# A nanobody against a bacterial addiction module antidote protein

The nanobody covered a surface of the addiction module antidote protein made up of an N-terminal loop and the helices that follow it. Aromatic and small aliphatic side chains lay there among charged ones, many of them acidic.

Target sequence: MSRPETFHRFDVTEHLTTEADMAVYLEACLEEGDPKLIAAALGDIARARGMTQIARDAGIGRESLYRALSTEGNPEFATIMKVVRALGFKLSVMGTSDTLDTLDKRSA

Starting nanobody: QLQLVESGGGLVQAGGSLRLSCTASGSSPIMGWFRQGPGKEREFVAYIIRARGRTYYADSVKGRFTISRDNAKNTLYLQMNSLKSEDTAVYYCAAYDVLPGGFSVWGKGTRVTVSS

Backbone model:
Amino acid sequence: MSRPETFHRFDVTEHLTTEADMAVYLEACLEEGDPKLIAAALGDIARARGMTQIARDAGIGRESLYRALSTEGNPEFATIMKVVRALGFKLSVMGTSDTLDTLDKRSA
Amino acid sequence: QLQLVESGGGLVQAGGSLRLSCTASGSSPIMGWFRQGPGKEREFVAYIIRARGRTYYADSVKGRFTISRDNAKNTLYLQMNSLKSEDTAVYYCAAYDVLPGGFSVWGKGTRVTVSS
């Protein structure tokens, strides 16, 4: 007889042990483009680093930070940038178009 | 909804190699492989973060298994080398869901049997 098995919940934050790993995780979530996903990823990283310390460094109340980065949160971009800086990250942009690939071929 | 379909399982002799594939109907920030051996709980094998191809492996497979992906084909791979009898399991492709957190999308699995 088959019955649903309860799968062990895998918590990715247990494997985010360096700032480089955390940054790569955030980058992957940014590529999805969903603001709620991005906020949740920042919450994952902040919990891995220590929510109280990140809130202090960001100049945000700890309870306010918890709510802002929760699944129900919709933080302002200024709040996002404060958290990003508190985590020691910088945001940058790059093009994703085929035009960039074409330019690279031409310069070769 | 994201759908995952594994393939490439089969019977292989110990010391042999096998390559598993997982075709996805979309993308996820993290995709991975898990396995469930006879009478055992499902266990982590490997995952890959879409950005920059950062990979992580269970200690039991490090140096023998390689996870990779082809974003153009939405396909995840697991190259398994130097297979051992303890690698016998059903292998599942999985996708990480940041909301609510955890690997929540699973394929049906593909069976790998390693014989001596």
């Amino acid at each position: 007889m088959s019955r649903p098995e309860t799968f062990h919940r895998f918590d990715v934050t247990e494997h985010l042990t360096t700032e480089a790993d955390m940054a790569v995780y955030l980058e992957a979530c940014l590529e999805e483009g969903d603001p709620k996903l991005i906020a949740a990823a920042l919450g994952d990283i902040a919990r891995a680093r220590g929510m109280t310390q990140i809130a202090r460094d960001a100049g945000i109340g700890r309870e306010s930070l918890y709510r802002a980065l929760s699944t129900e949160g919709n933080p302002e971009f200024a709040t996002i940038m404060k958290v990003v800086r508190a985590l020691g990250f910088k945001l940058s942009v790059m093009g994703t178009s085929d035009t960039l690939d074409t330019l690279d071929k031409r310069s070769a | 909804q994201l759908q995952l379909v594994e393939s490439g399982g089969g019977l292989v002799q110990a010391g042999g190699s096998l390559r598993l594939s997982c075709t996805a109907s979309g993308s996820s920030p993290i995709m991975g492989w898990f396995r469930q051996g006879p009478g055992k709980e499902r266990e982590f094998v490997a995952y890959i973060i879409r950005a920059r191809g950062r990979t992580y492996y269970a200690d039991s497979v490090k140096g023998r298994f390689t996870i990779s992906r082809d974003n153009a084909k939405n396909t995840l791979y697991l190259q398994m080398n130097s297979l051992k009898s303890e690698d016998t399991a059903v292998y599942y492709c999985a996708a990480y869901d940041v909301l609510p957190g955890g690997f929540s999308v699973w394929g049906k699995g593909t069976r790998v049997t390693v014989s001596s």

Residues are numbered sequentially along each chain, not by an antibody scheme. All structures and outcomes here were computed, and none was confirmed by experiment. Each trial made substitutions in the incumbent, the best nanobody up to that point.

## The helical face and the flanking contacts

Trial 1 combined S27D and G101S, and the modelled interface deteriorated sharply. Binder S27 had formed a hydrogen bond with target E32, while binder G101 had only grazed target R9. The variant could not be placed reliably on the target. An aspartate beside a glutamate may have been repelled, but the two substitutions were not tested separately.

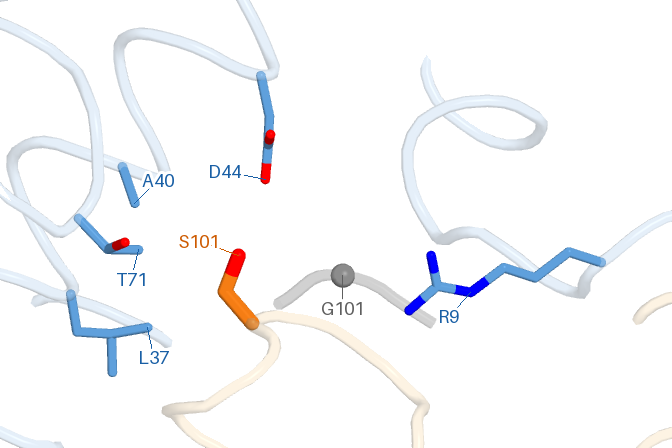
G101S is shown with the old residue in gray, the new side chain in orange, and target R9, A40 and D44 in blue. Here and below, any dashes link polar atoms that lie close in one sampled model; some don't hold up in repeat predictions, and the text doesn't count them.

In trial 2, S27T, P29F and Y56H together were predicted to impair binding. Binder P29 had rested against target A28, C29 and E32, and binder S27 and Y56 had made hydrogen bonds to target E32 and D21, respectively. Phenylalanine may have been too bulky for the proline's place, although no dependable pose emerged to show this.

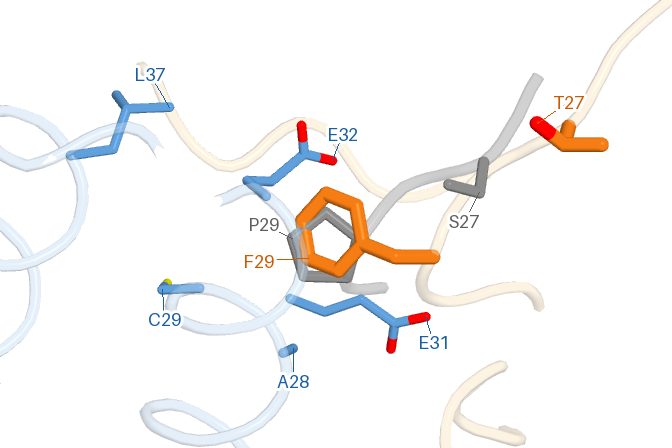
P29F and S27T are shown with target A28, C29, E31 and E32.

Trial 3 introduced P29N, Y47T and Y56K, a set predicted to be very harmful. Binder Y47 had lain against target F10 and H15 and hydrogen-bonded to the histidine, a reach that threonine could hardly match. The proline and the tyrosine that bonded to target D21 were replaced too, and without a trustworthy pose the damage could not be apportioned.

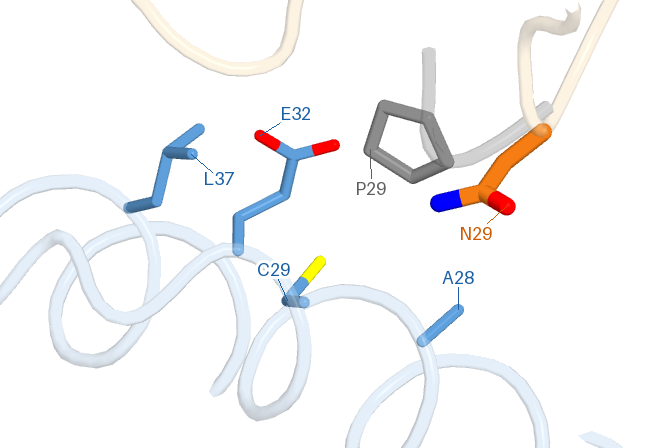
P29N is shown with target A28, C29, E32 and L37.

Trial 4 made P29N alone, and the modelled interface deteriorated severely. Again the binder's placement was uncertain, so this substitution was sufficient for a loss like that of trial 3. Proline restrains the backbone and offers a compact nonpolar ring. Asparagine does neither, which probably made it a poor partner for target A28 and C29. The starting design remained the incumbent.

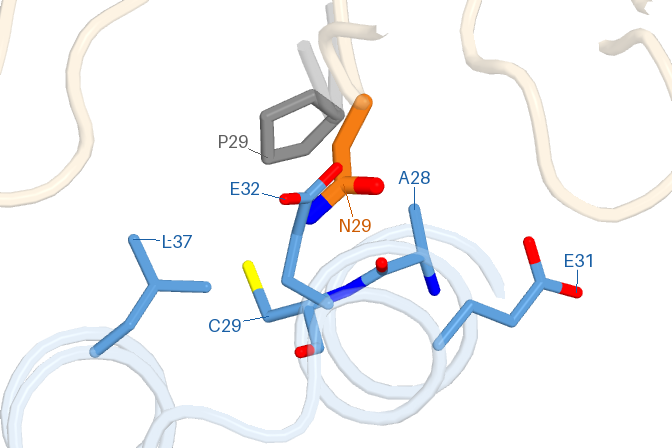
P29N, laid onto the earlier design's pose, is shown with target A28, C29 and E32.

Trial 5 paired Y56D with G101R, and the modelled interface improved. Where glycine had offered almost nothing, binder R101 packed against target D11 and D44 and formed salt bridges with both, despite the like charge of target R47 nearby. Binder D56 gave up the tyrosine's hydrogen bond to target D21 and only brushed target H15. Elsewhere, binder Y96 gained a hydrogen bond to the backbone of target V12, while binder Y47 lost its bond to target H15. The salt bridges were the likeliest explanation, though the arginine was not tested alone. Both substitutions were carried forward.

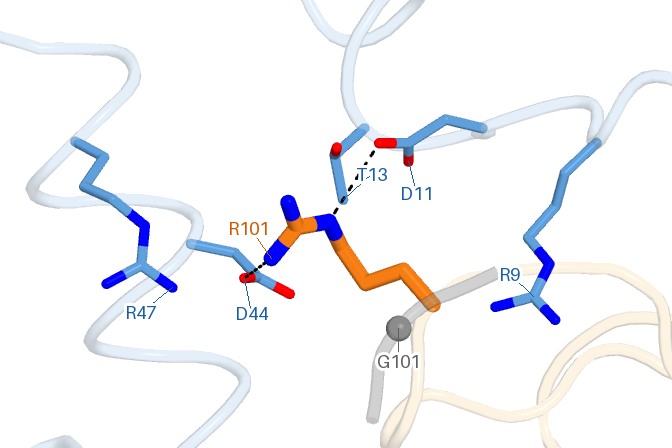
G101R is shown with target R9, D11, D44 and R47.

Trial 6, with P29I and R52G, was predicted to be harmful relative to this new incumbent. Binder I29 kept the proline's contact with target A28 but not with E32. Binder R52 had packed against target V24 and formed a salt bridge with target E27, whereas glycine made no lasting contact. The neighboring binder A51 also came away from target V24, so either substitution could have loosened the fit along this helix.

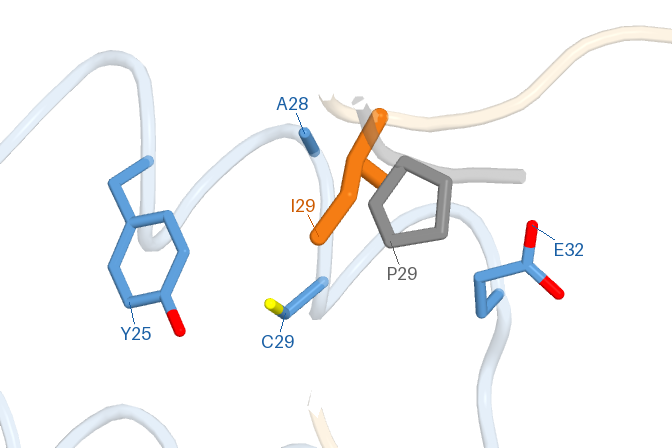
P29I is shown with target Y25, A28, C29 and E32.

With R52N and R54G in trial 7, predicted binding was greatly impaired. The binder's arginines had formed salt bridges with target E27 and D21, respectively. No reliable complex was obtained, but short neutral residues presumably could not replace long cationic ones on this acidic face.

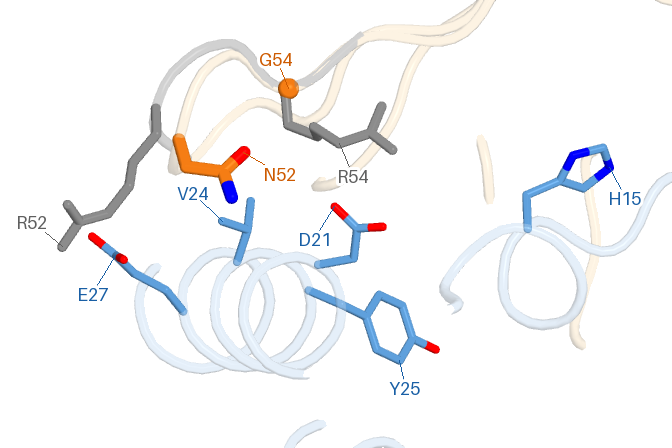
R52N and R54G, laid onto the earlier design's pose, are shown with target D21, V24 and E27.

## The nonpolar center and its acidic border

Trial 8 made the single substitution I30F, which was predicted to be very harmful. Binder I30 had nestled against target V12 and Y25, and the variant had no convincing pose. Since both side chains are hydrophobic, shape was the probable cause: a broad, rigid ring may not have fitted where a branched aliphatic group did.

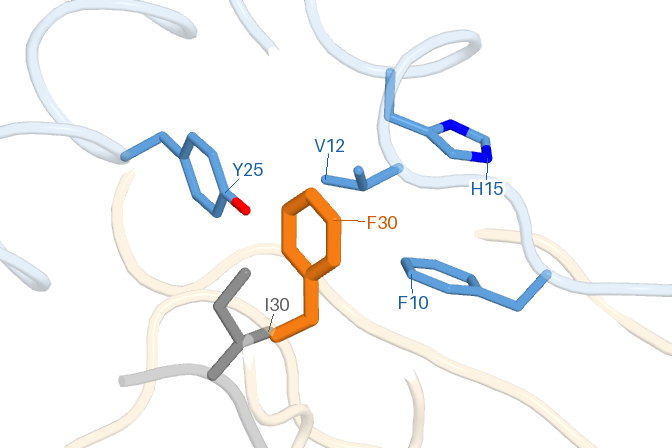
I30F is shown with target F10, V12, H15 and Y25.

Trial 9 combined Y96F and R101F, and the modelled interface deteriorated greatly. Binder Y96 had hydrogen-bonded to target D11 and the backbone of target V12, while binder R101 had paired with target D11 and D44. The phenylalanines removed a hydroxyl and a positive charge. Their own contacts could not be established, but they plausibly left these polar target groups without partners.

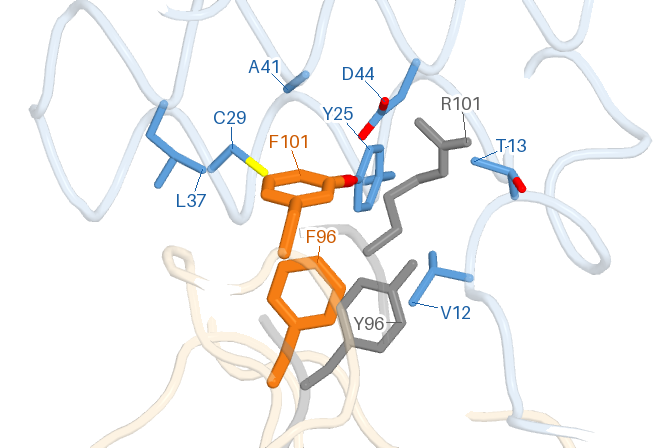
Y96F and R101F are shown with target V12, T13, Y25 and D44.

In trial 10, P29I and R52Y were predicted to impair binding. This time binder I29 reached target A28, C29 and E32, but binder Y52 merely skimmed target V24 and E27, and the salt bridge was gone. Binder A51 lost its packing against the same residues. New contacts elsewhere, including binder F34 and W106 against target H8, apparently did not compensate. As in trial 6, the isoleucine's effect could not be separated from the loss of the arginine, and the trial 5 design stayed the incumbent.

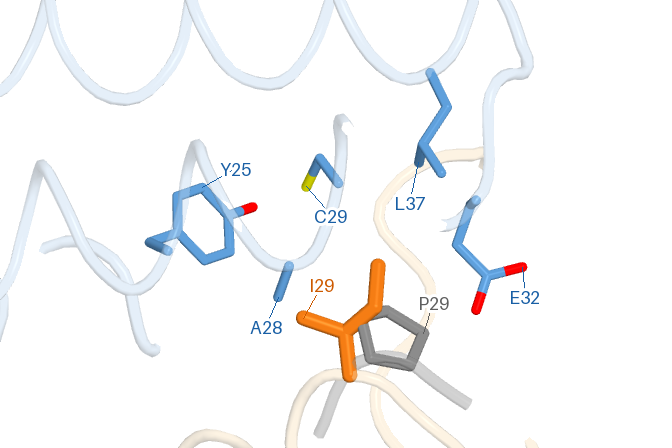
P29I is shown with target A28, C29, E32 and L37.

## The binder's CDR3 loop and the surrounding surface

Trial 11 introduced G102E alone, and it was predicted to be helpful. The glycine had scarcely reached target R9 and F10, whereas the glutamate packed against target R9. The backbone of binder P100 gained a hydrogen bond to that arginine, and binder Y96 settled against target D11, although binder R101 now lay near the like charge of target R9. The glutamate formed no salt bridge, so the benefit may have come from packing and loop positioning more than from charge. This variant became the incumbent.

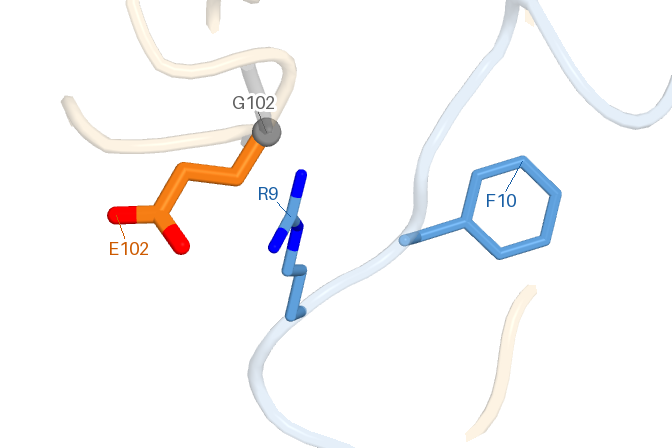
G102E is shown with target R9 and F10.

Trial 12 made Y96L and R101G, and the modelled interface deteriorated markedly. The binder shifted on the target. Its L96 lay against target Y25, without the tyrosine's hydrogen bonds to target D11 and V12. Binder G101 used its backbone to bond with target V12 and D44, but the salt bridges had disappeared. The rearranged loop seemed a poor replacement for the earlier polar network.

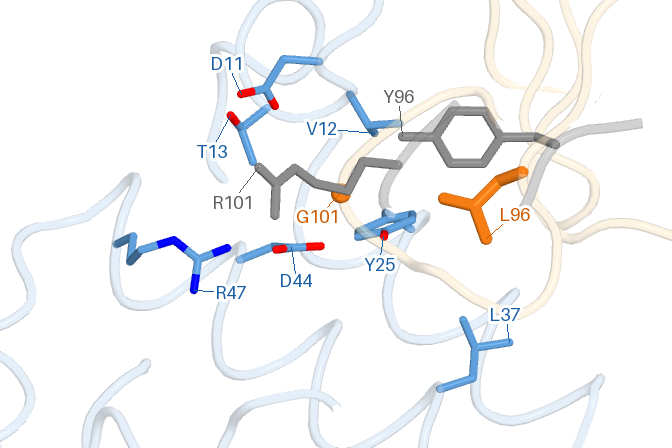
Y96L and R101G are shown with target D11, V12, Y25 and D44.

F103Y, the only substitution in trial 13, was predicted to impair binding severely. Binder F103 had packed against target F10 and V12, and the tyrosine kept only the F10 contact. Binder Y47 also lost its packing with both residues, and binder Y96 lost its hydrogen bond to target D11. The added hydroxyl probably found neither room nor a partner in this nonpolar cluster, and so disturbed its neighbors.

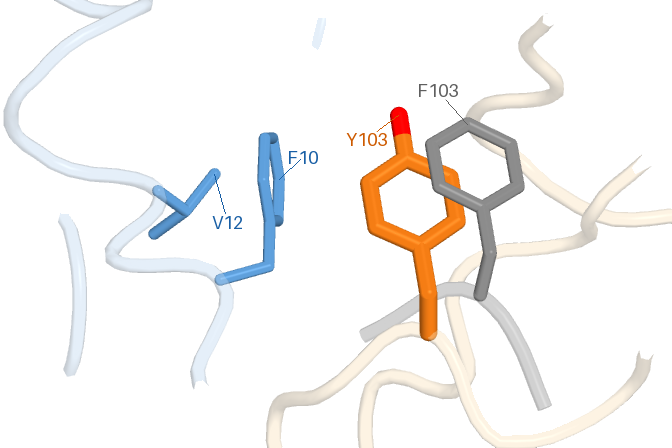
F103Y is shown with target F10 and V12.

Trial 14 brought together L99F, P100E and E102H, which were predicted to improve binding. Binder F99 retained the leucine's contacts with target L37, A40 and T71 and extended to target K36. Binder E100 lost the backbone hydrogen bond to target R9 and hardly met that residue, while binder H102 packed against it as the glutamate had. Binder R50 and W106 gained packing against target E31 and F7, respectively. The larger ring at position 99 may have covered its patch more fully, but no substitution could be credited alone. All three entered the incumbent.

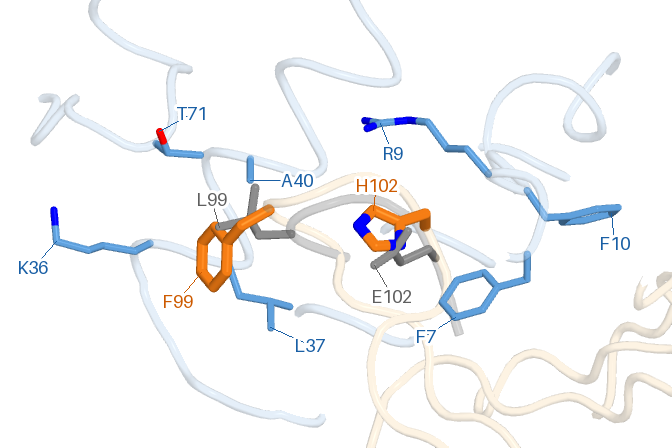
L99F and E102H are shown with target R9, K36, L37, A40 and T71.

For S28Y and F103I in trial 15, the modelled interface deteriorated steeply. Binder S28 had been only marginally in touch with target E32, and the tyrosine found no stable partner. Binder I103 held target F10 but not V12, echoing trial 13, and binder Y47 also lost target V12. Along the helix, binder S27 lost its hydrogen bond to target E32, so both substitutions may have contributed.

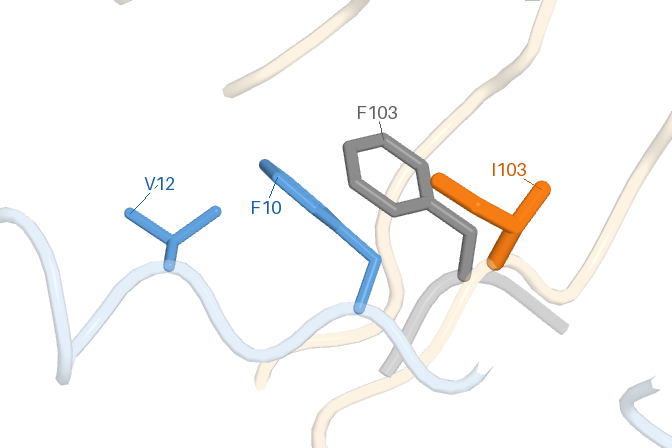
F103I is shown with target F10 and V12.

Trial 16 combined Y96P, F99Y and H102G and was predicted to be highly harmful. Binder P96 lacked the tyrosine's hydrogen bonds, Y99 kept only a faint contact with target T71, and G102 no longer packed against target R9. The pose changed, taking binder F44 and Y47 off target F10. Proline may have distorted the base of the loop, though the other changes could also have caused the shift.

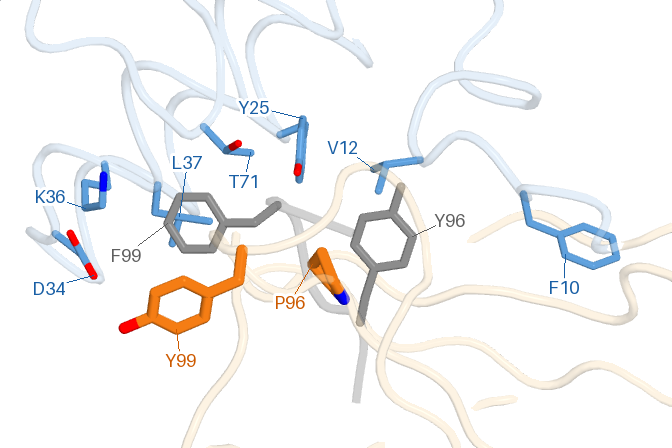
Y96P and F99Y are shown with target V12, Y25, K36, L37 and T71.

In trial 17, R52Y, E100D and F103V were predicted to impair binding greatly. The variant could not be positioned with confidence. Binder R52 had supplied the salt bridge to target E27, and binder F103 had covered target F10 and V12. Replacing these seemed more likely to matter than shortening binder E100, which had little contact to lose.

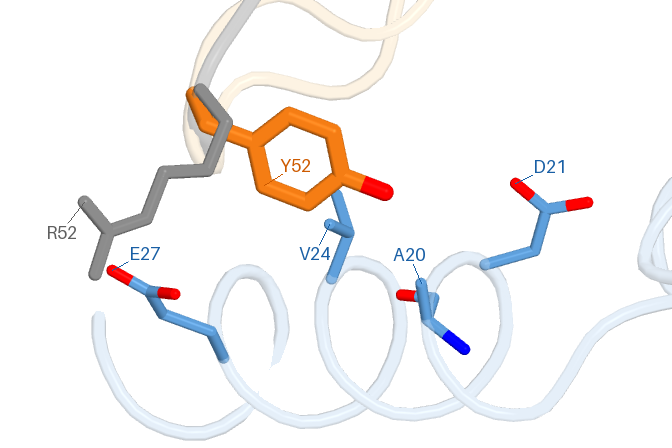
R52Y, laid onto the earlier design's pose, is shown with target D21, V24 and E27.

## The interface as a whole

The best design was that of trial 14, which differed from the start by Y56D, L99F, P100E, G101R and G102H. Its modelled interface was much improved over the starting one and was predicted with moderate confidence.

Final nanobody: QLQLVESGGGLVQAGGSLRLSCTASGSSPIMGWFRQGPGKEREFVAYIIRARGRTDYADSVKGRFTISRDNAKNTLYLQMNSLKSEDTAVYYCAAYDVFERHFSVWGKGTRVTVSS

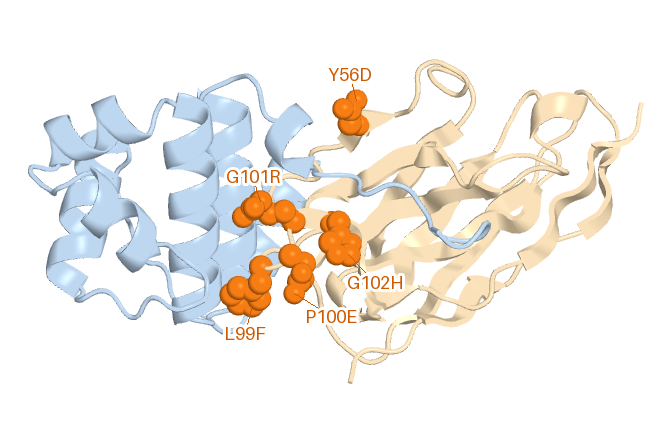
The whole final complex is shown with the target in pale blue, the binder in pale orange, and the side chains that differ from the start as orange spheres.

The predictions favored a closely fitted nonpolar center. Binder F34, F44, Y47 and F103 gathered around target F10, and binder I30 met target V12 and Y25. Single substitutions gave the clearest support for keeping proline at binder position 29, isoleucine at 30 and phenylalanine at 103. Binder V98 and F99 extended the nonpolar cover to target L37 and A40.

Around this center, the predictions favored arginines facing acids: binder R50 at target E31 and E32, R52 at target E27, and R54 at target D21. They also favored a hydrogen-bonding tyrosine at binder position 96 and arginine at 101. The evidence for these positions came from contacts or combined substitutions, and in the final model R101 packed against target D11 without its earlier salt bridges. Binder position 102 was suited by a side chain able to lie against target R9, whether glutamate or histidine.

The changes to avoid, by these predictions, were asparagine at binder position 29, a bulky ring at 30, a hydroxyl or a smaller side chain at 103, and combinations that removed Y96 or the arginines facing the acidic helix.